The binder covered a face of the β-sheet of small ribosomal subunit protein bS6, from a Deltaproteobacteria bacterium, together with adjoining loops. This surface mixed hydrophobic side chains with arginines and glutamates. The starting design, a 92-residue minibinder, met it mainly through four strands and nearby loops. Every structure and binding outcome below was computed, and none was measured.

Target sequence: MIGYETTYILRADVSDEVQKTFLEKLKGIITTAGGQVIAVEDWGRRRLAYPIQKENRGYYTYLLYTGNNALVAELERNLRINEQALRFLSVKLEDDFDPATFKRRPSPNLAPTVGVTPVTPVGAPVEERKEVTHG

Starting binder sequence: GLFDENSTLKLSLYEIKRGIYAVIVEIRKKGDDYDIMYILYYNKKTKEIKALGMEDENSKKLIKAMKKYFKKNKKIDKEEMKKLLKEFFKNQ

Folding the sequences together gives this model.
């Protein structure tokens, strides 16, 4: 089973409902094709380094999943035709992907601090990817 | 530029698969509501770089600079790369 990650940027002005509906559509494409959704990370609204389609901000979402090249192509087709999607990028990870042994990178620091107290589920994996540093 | 003396840059560098590196840059600039995010993937085997969060000519310039860095350096130094990125974003 092949591992993939797809990160995509929606227009920042999309409602939470529109974002959730589109996310559920993408997850459905993965599961219908026989893939498995391993993780969904909401990276939040970010400023773009330079405008994309005259937008200065974007709403970042990260997907970690299993599938094949045809599944990734279908995901990307849906992103390409969605008028709310600004950019996306998919990366093939491993041909022998094992969710149990795969070390995920830490999520980017996106803590929404306004009125929200984070709750860490008991037993939820917080795994670091191998970090390449030499100093 | 996108980075100045009142900015902070967080660099996250990972080998997500043998020979493929993910470089995630987050910049917090004083006065901005949201952090800047830029994501770059480097494939050491093919020498290709793919990026997310910046369009067109500025992505090409950063990709070119990163290719030069990876070609010159067999070992990746996170602090050296962070310095390179800070200088790049100051001048943009």

All swaps were made in the binder, and each trial was compared with the running best, initially the starting design.

## Trial 1: K50R and L52R

All told, the K50R/L52R variant was predicted to bind far more weakly. In the binder's fourth strand, K50 had rested on target L89, and L52 on target T7, I9, R87, F88 and L89. The variant could not be placed reliably, perhaps because arginine brought charge into that largely hydrophobic patch.

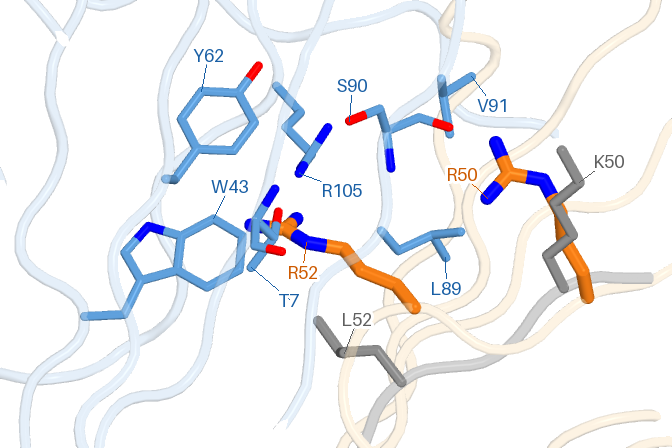
L52R and K50R, laid onto the earlier pose near target T7, L89 and V91, with old side chains gray, new ones orange and target residues blue. Here and below, any dashes link polar atoms that lie close in one sampled model; the text follows the consensus of the predictions, so the two can differ.

## Trial 2: L2I and Y14F

In a word, the prediction for L2I with Y14F was worse. The binder's loop residue 2 kept target A49 but lost Y50, while first-strand residue 14 kept target R105 and exchanged E131 for P106. Though conservative, the swaps also cost backbone hydrogen bonds to target R47, A49 and N109, which may have mattered more.

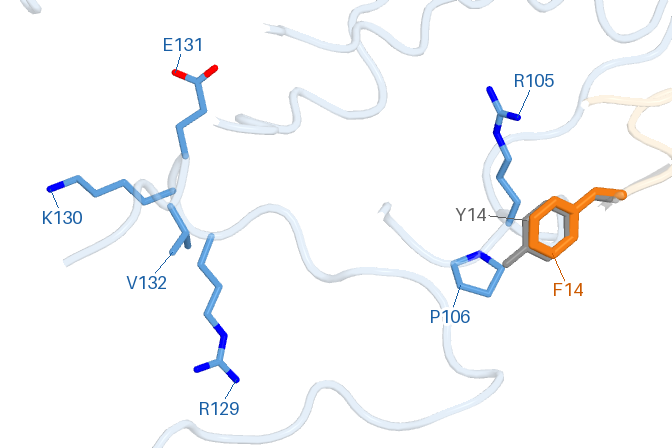
Y14F with target R105, P106 and E131.

## Trial 3: S12Q and K17S

With S12Q and K17S in the first strand, predicted affinity increased. Binder S12 had lacked a steady partner, whereas the longer glutamine grazed target P106, S107 and P108. Binder S17 kept the lysine's hydrogen bond and packing with target L93 and added contact with E94. These gains apparently outweighed lost backbone bonds to target K130 and V132. Neither swap could be credited alone, and both were carried forward.

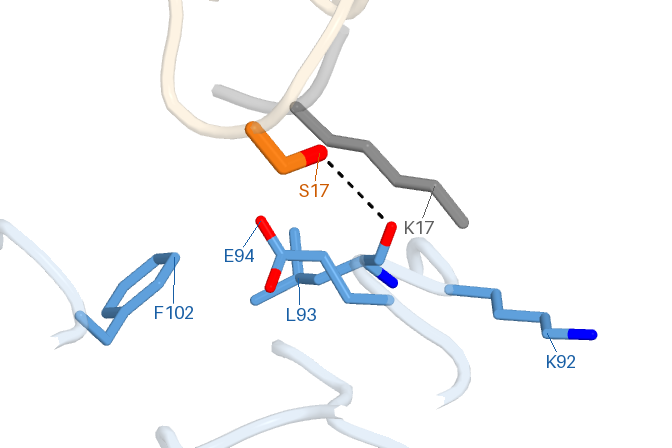
K17S with target K92, L93 and E94.

## Trial 4: Y14N and D56K

When the binder carried Y14N and D56K, its predicted affinity held roughly steady. The smaller N14 kept target R105 but lost P106, and loop residue 56 gave up a faint contact with target Y50. Neither the ring nor the acid seemed essential, although a new salt bridge from binder D35 to target R46 may have compensated. The running best was retained.

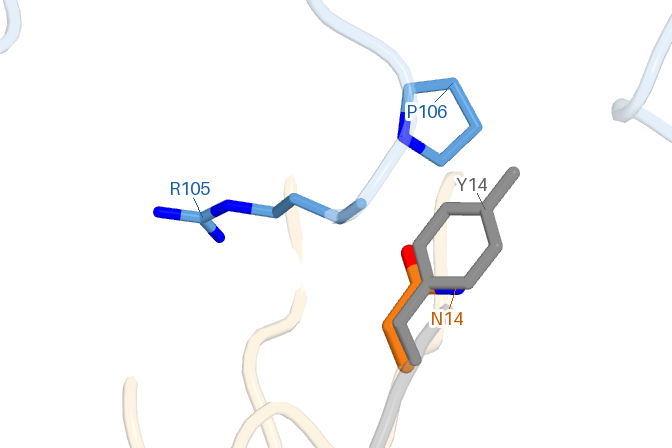
Y14N with target R105 and P106.

## Trial 5: K29F and K50F

Engineered into the running best, K29F and K50F greatly loosened predicted binding. In the second strand, F29 removed a like charge near target R47 but found no partner, while F50 still lay on target L89. The rings thus gained no new contacts, and the binder shifted, losing the backbone bond between its M37 and target R47.

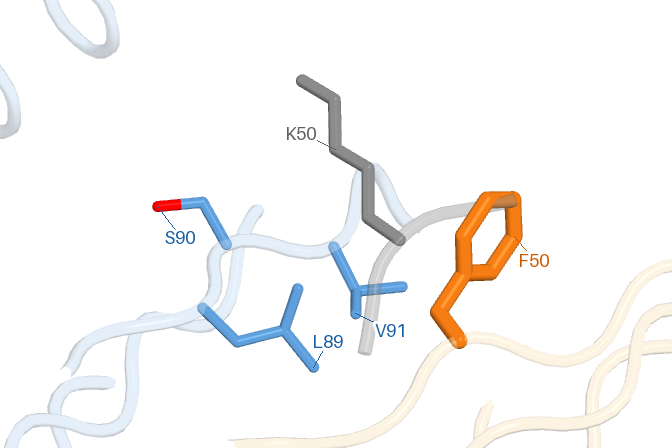
K50F with target L89, S90 and V91.

## Trial 6: K30L and E55W

Overall, the K30L/E55W variant was expected to bind much more weakly. The binder's loop position 30 stayed clear of the target. In another loop, E55 had only brushed target R87, whereas tryptophan packed against target I52 and R87. Its bulk may have been unhelpful, since contact with target Y50 and a backbone bond to L93 were lost elsewhere.

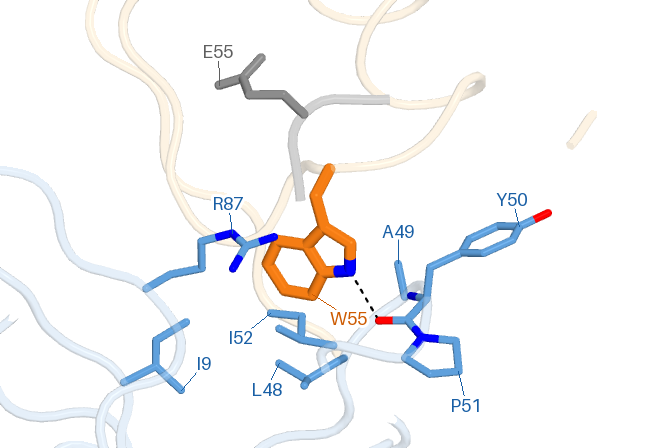
E55W with target Y50, I52 and R87.

## Trial 7: K10I and M54F

The computed verdict on K10I with M54F was unfavorable. The binder's first-strand residue 10 traded a glancing contact with target N109 for one with L110, and loop residue 54 lost its slight hold on target I52. Binder L2 also left target Y50, but these modest changes did not clearly explain the decline.

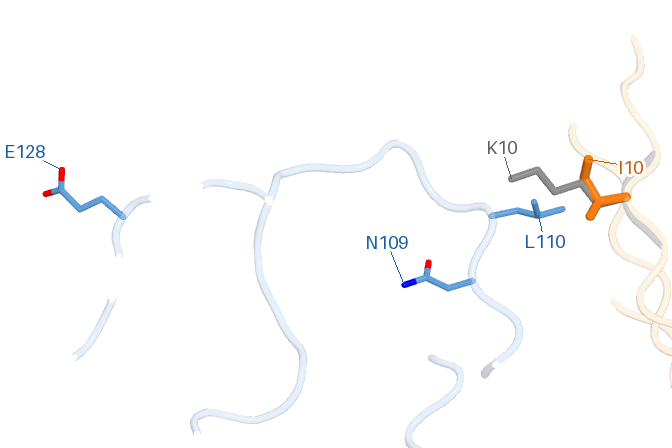
K10I with target N109 and L110.

## Trial 8: L52I and E55Y

For the L52I/E55Y variant, modelled affinity decreased. Binder I52 retained target T7, I9 and L89 but no longer reached R87 or F88, and Y55 lost the glutamate's light contact with R87. Isoleucine branches closer to the backbone than leucine, so shape may have mattered as well as hydrophobicity.

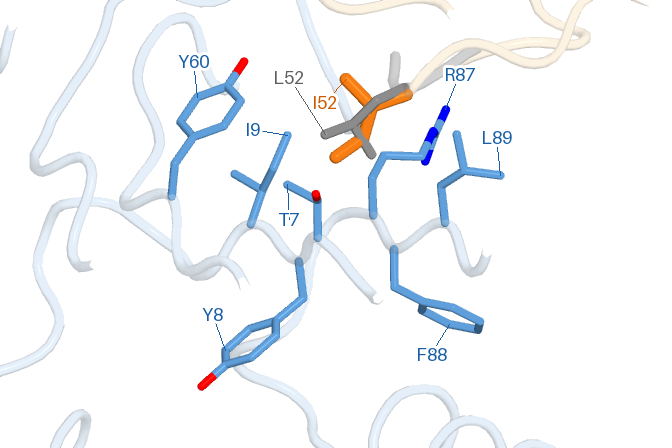
L52I with target T7, I9, R87, F88 and L89.

## Trial 9: L52Y and D56E

Once the binder carried L52Y and D56E, its predicted affinity fell steeply, and no dependable placement emerged. Binder D56 had only skimmed target Y50, and glutamate preserved its charge. The likelier cause was the tyrosine, whose ring may have been too large for the leucine's site around target I9 and L89.

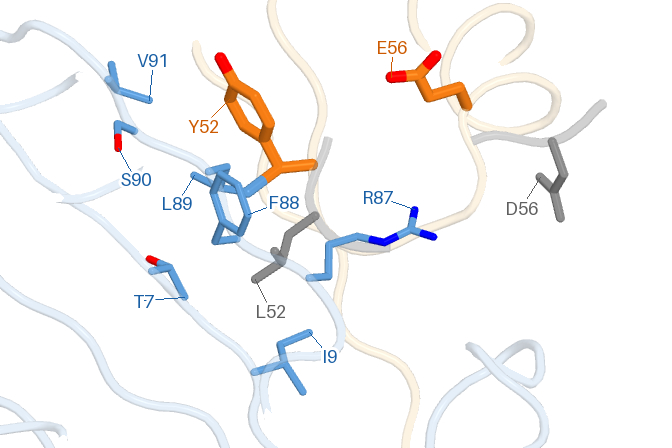
L52Y and D56E with target I9, R87 and L89.

## Trial 10: E26L and L52S

Introduced together, E26L and L52S severely weakened predicted binding, leaving the binder's position uncertain. Second-strand E26 had formed a salt bridge with target R46 and packed against P108. Leucine could not supply that charge, and the small, polar serine could hardly replace binder L52 against target I9 and L89. Either loss might have been responsible.

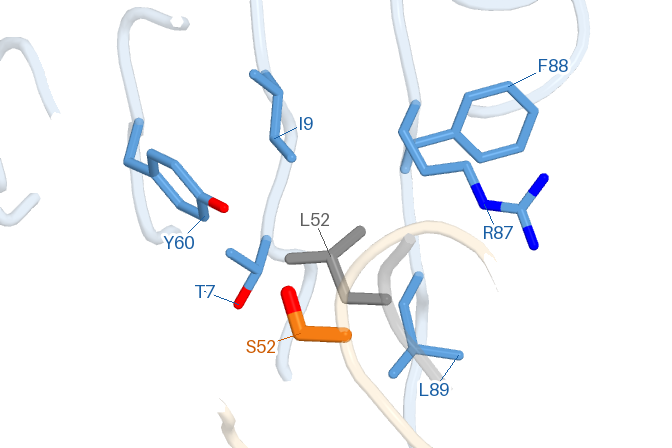
L52S with target T7, I9, F88 and L89.

## Trial 11: S17E and G53D

On balance, the S17E/G53D variant was predicted to bind far less tightly. Binder E17 still touched target L93 and E94, but lost the backbone hydrogen bond and placed like charges together. Binder loop residue 53, previously just touching target I52, gained a salt bridge with R87. The binder nevertheless shifted and lost contacts with target R47, A49 and Y50, possibly through repulsion or the loss of glycine's flexibility.

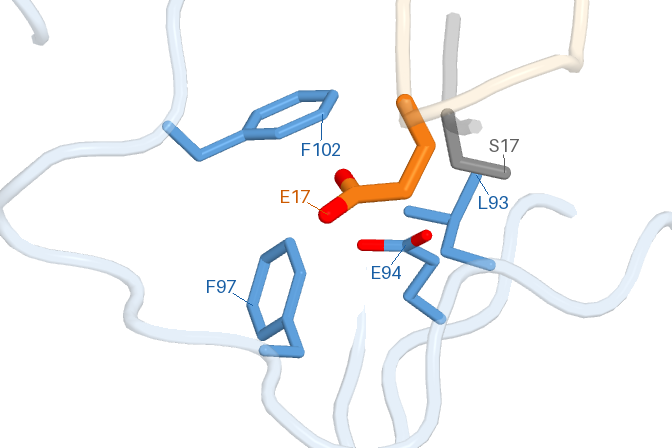
S17E with target L93 and E94.

## Trial 12: I16S and R28S

Put briefly, the prediction for I16S with R28S was much worse. The binder's second-strand position 28 had no steady partner before or after. First-strand I16 had packed on target L93, which serine scarcely reached. The binder moved and its S17 also lost L93, suggesting that the isoleucine had anchored this edge.

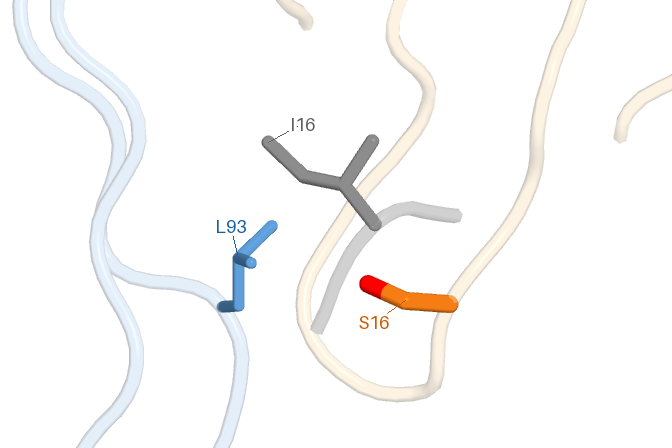
I16S with target L93, the old binder laid onto the new pose.

## Trial 13: I36Y and A51F

With I36Y and A51F, computed affinity declined. In the third strand, Y36 kept target R47 but lost A49. In the fourth, F51 met target Y50, whereas alanine had grazed L89. The larger rings may have displaced the binder, which shifted as its L2 and N58 left target Y50 and its M37 lost a hydrogen bond to target Y60.

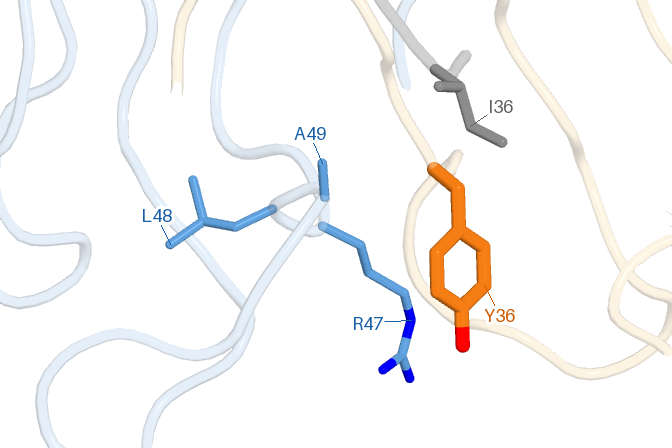
I36Y with target R47, L48 and A49.

## Trial 14: L52A and N58L

When the binder bore L52A and N58L, its expected affinity dropped sharply. In the first helix, L58 added target A49 to the asparagine's contact with Y50. Binder A52, however, kept only a trace of contact with target L89, and the pose changed. A methyl group was probably too small for the leucine's site.

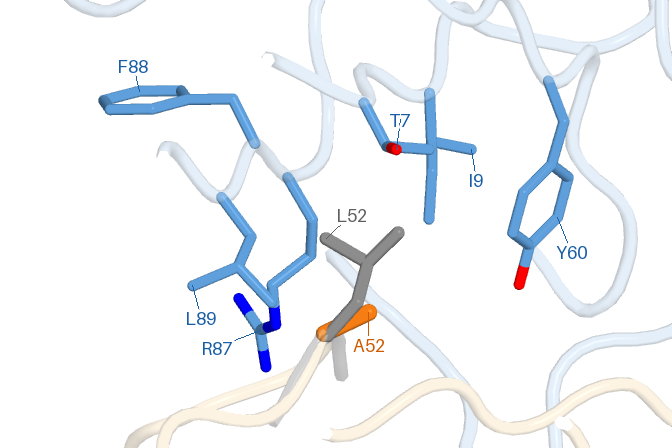
L52A with target T7, I9, F88 and L89.

## Trial 15: L2I and I16L

Built into the running best, L2I and I16L loosened predicted binding. Binder L16 kept target L93 and added R105, although neighboring S17 stopped packing on L93. Binder I2 lost target Y50 and hardly touched A49. L2I had also accompanied the decline in trial 2, making it a plausible, though unisolated, cause.

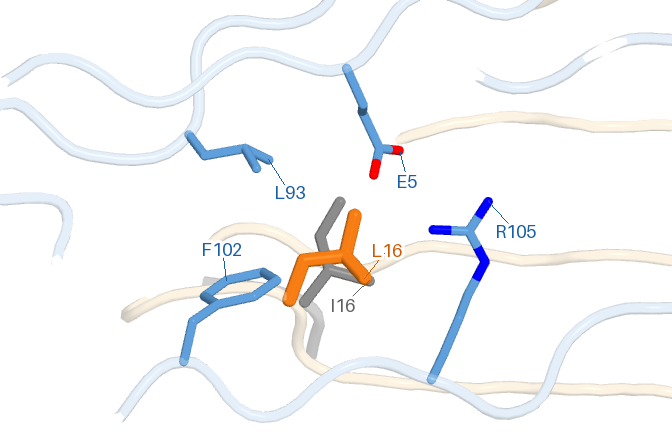
I16L with target L93, F102 and R105.

## Trial 16: R18K and A22R

Taken together, R18K and A22R were predicted to make binding far stronger. The binder's loop residue 18 gave up a marginal contact with target E94. In the second strand, A22 had lacked a partner, but the long, positive arginine formed a salt bridge with target E5. The binder shifted, gaining hydrogen bonds to target R105 and S107 and packing on W43, while its L2 left target A49 and Y50. The salt bridge was a plausible driver, though never tested alone. Both swaps were carried forward.

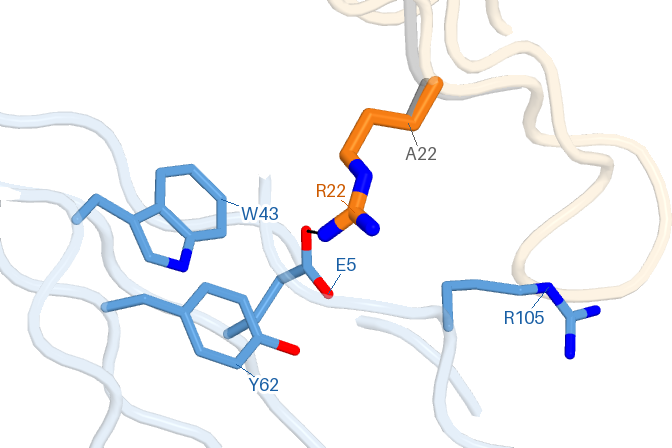
A22R with target E5, W43 and R105.

## Trial 17: Y41L and E55I

In short, the prediction for Y41L with E55I was far worse. Third-strand L41 kept target L89 and V91 but, lacking a hydroxyl, lost the hydrogen bond to E5. Binder E55 had by then been bonded to target Y50 and R87, whereas isoleucine merely packed on target I52. The binder shifted, and the lost polar interactions probably contributed to the decline.

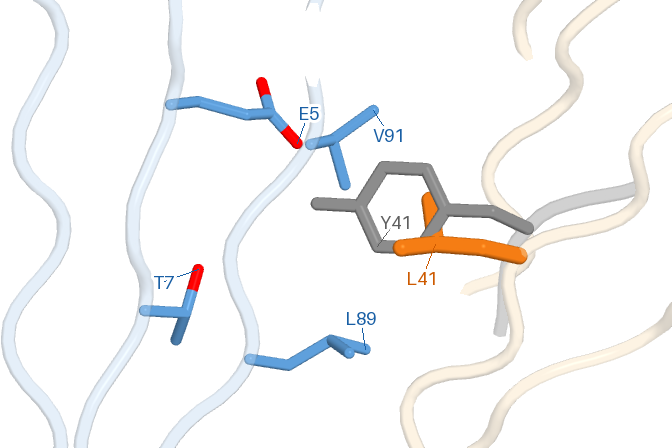
Y41L with target E5, L89 and V91.

## The resulting interface

The best design overall came from trial 16 and carried S12Q, K17S, R18K and A22R. Its modelled interface was confident, and it was predicted to bind far more strongly than the starting design.

Final binder sequence: GLFDENSTLKLQLYEISKGIYRVIVEIRKKGDDYDIMYILYYNKKTKEIKALGMEDENSKKLIKAMKKYFKKNKKIDKEEMKKLLKEFFKNQ

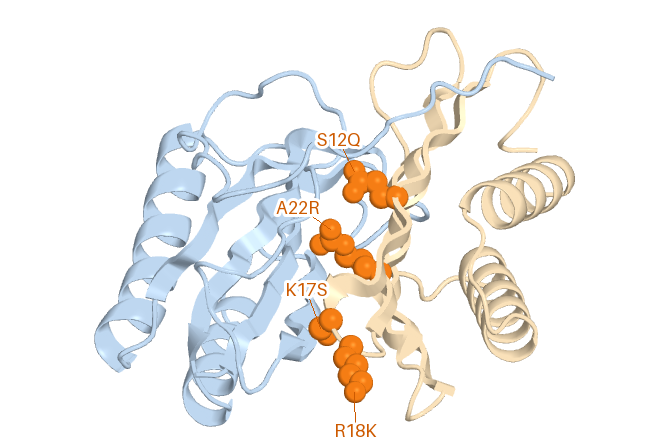
The final complex, with the target pale blue, the binder pale orange and side chains that differ from the start as orange spheres.

Although paired swaps left individual contributions uncertain, the predictions favored a fitted hydrophobic center. Leucine at binder position 52 suited the patch around target I9, F88 and L89, and every variant replacing it fared worse. Binder I16 covered target L93, I36 met target R47 and A49, and the unvaried M37 and I39 covered target W43 and Y60.

Around this center, the predictions favored matched polar partners: binder R22 and Y41 for target E5, E26 and D35 for target R46, and E55 for target Y50 and R87. Neutral hydrogen-bonding side chains at binder positions 12 and 17 suited the target backbone at P106, S107 and L93. The predictions disfavored shrinking the hydrophobic anchors, placing an acid beside target E94, and adding large rings or trading polar partners for hydrophobic bulk at the rim.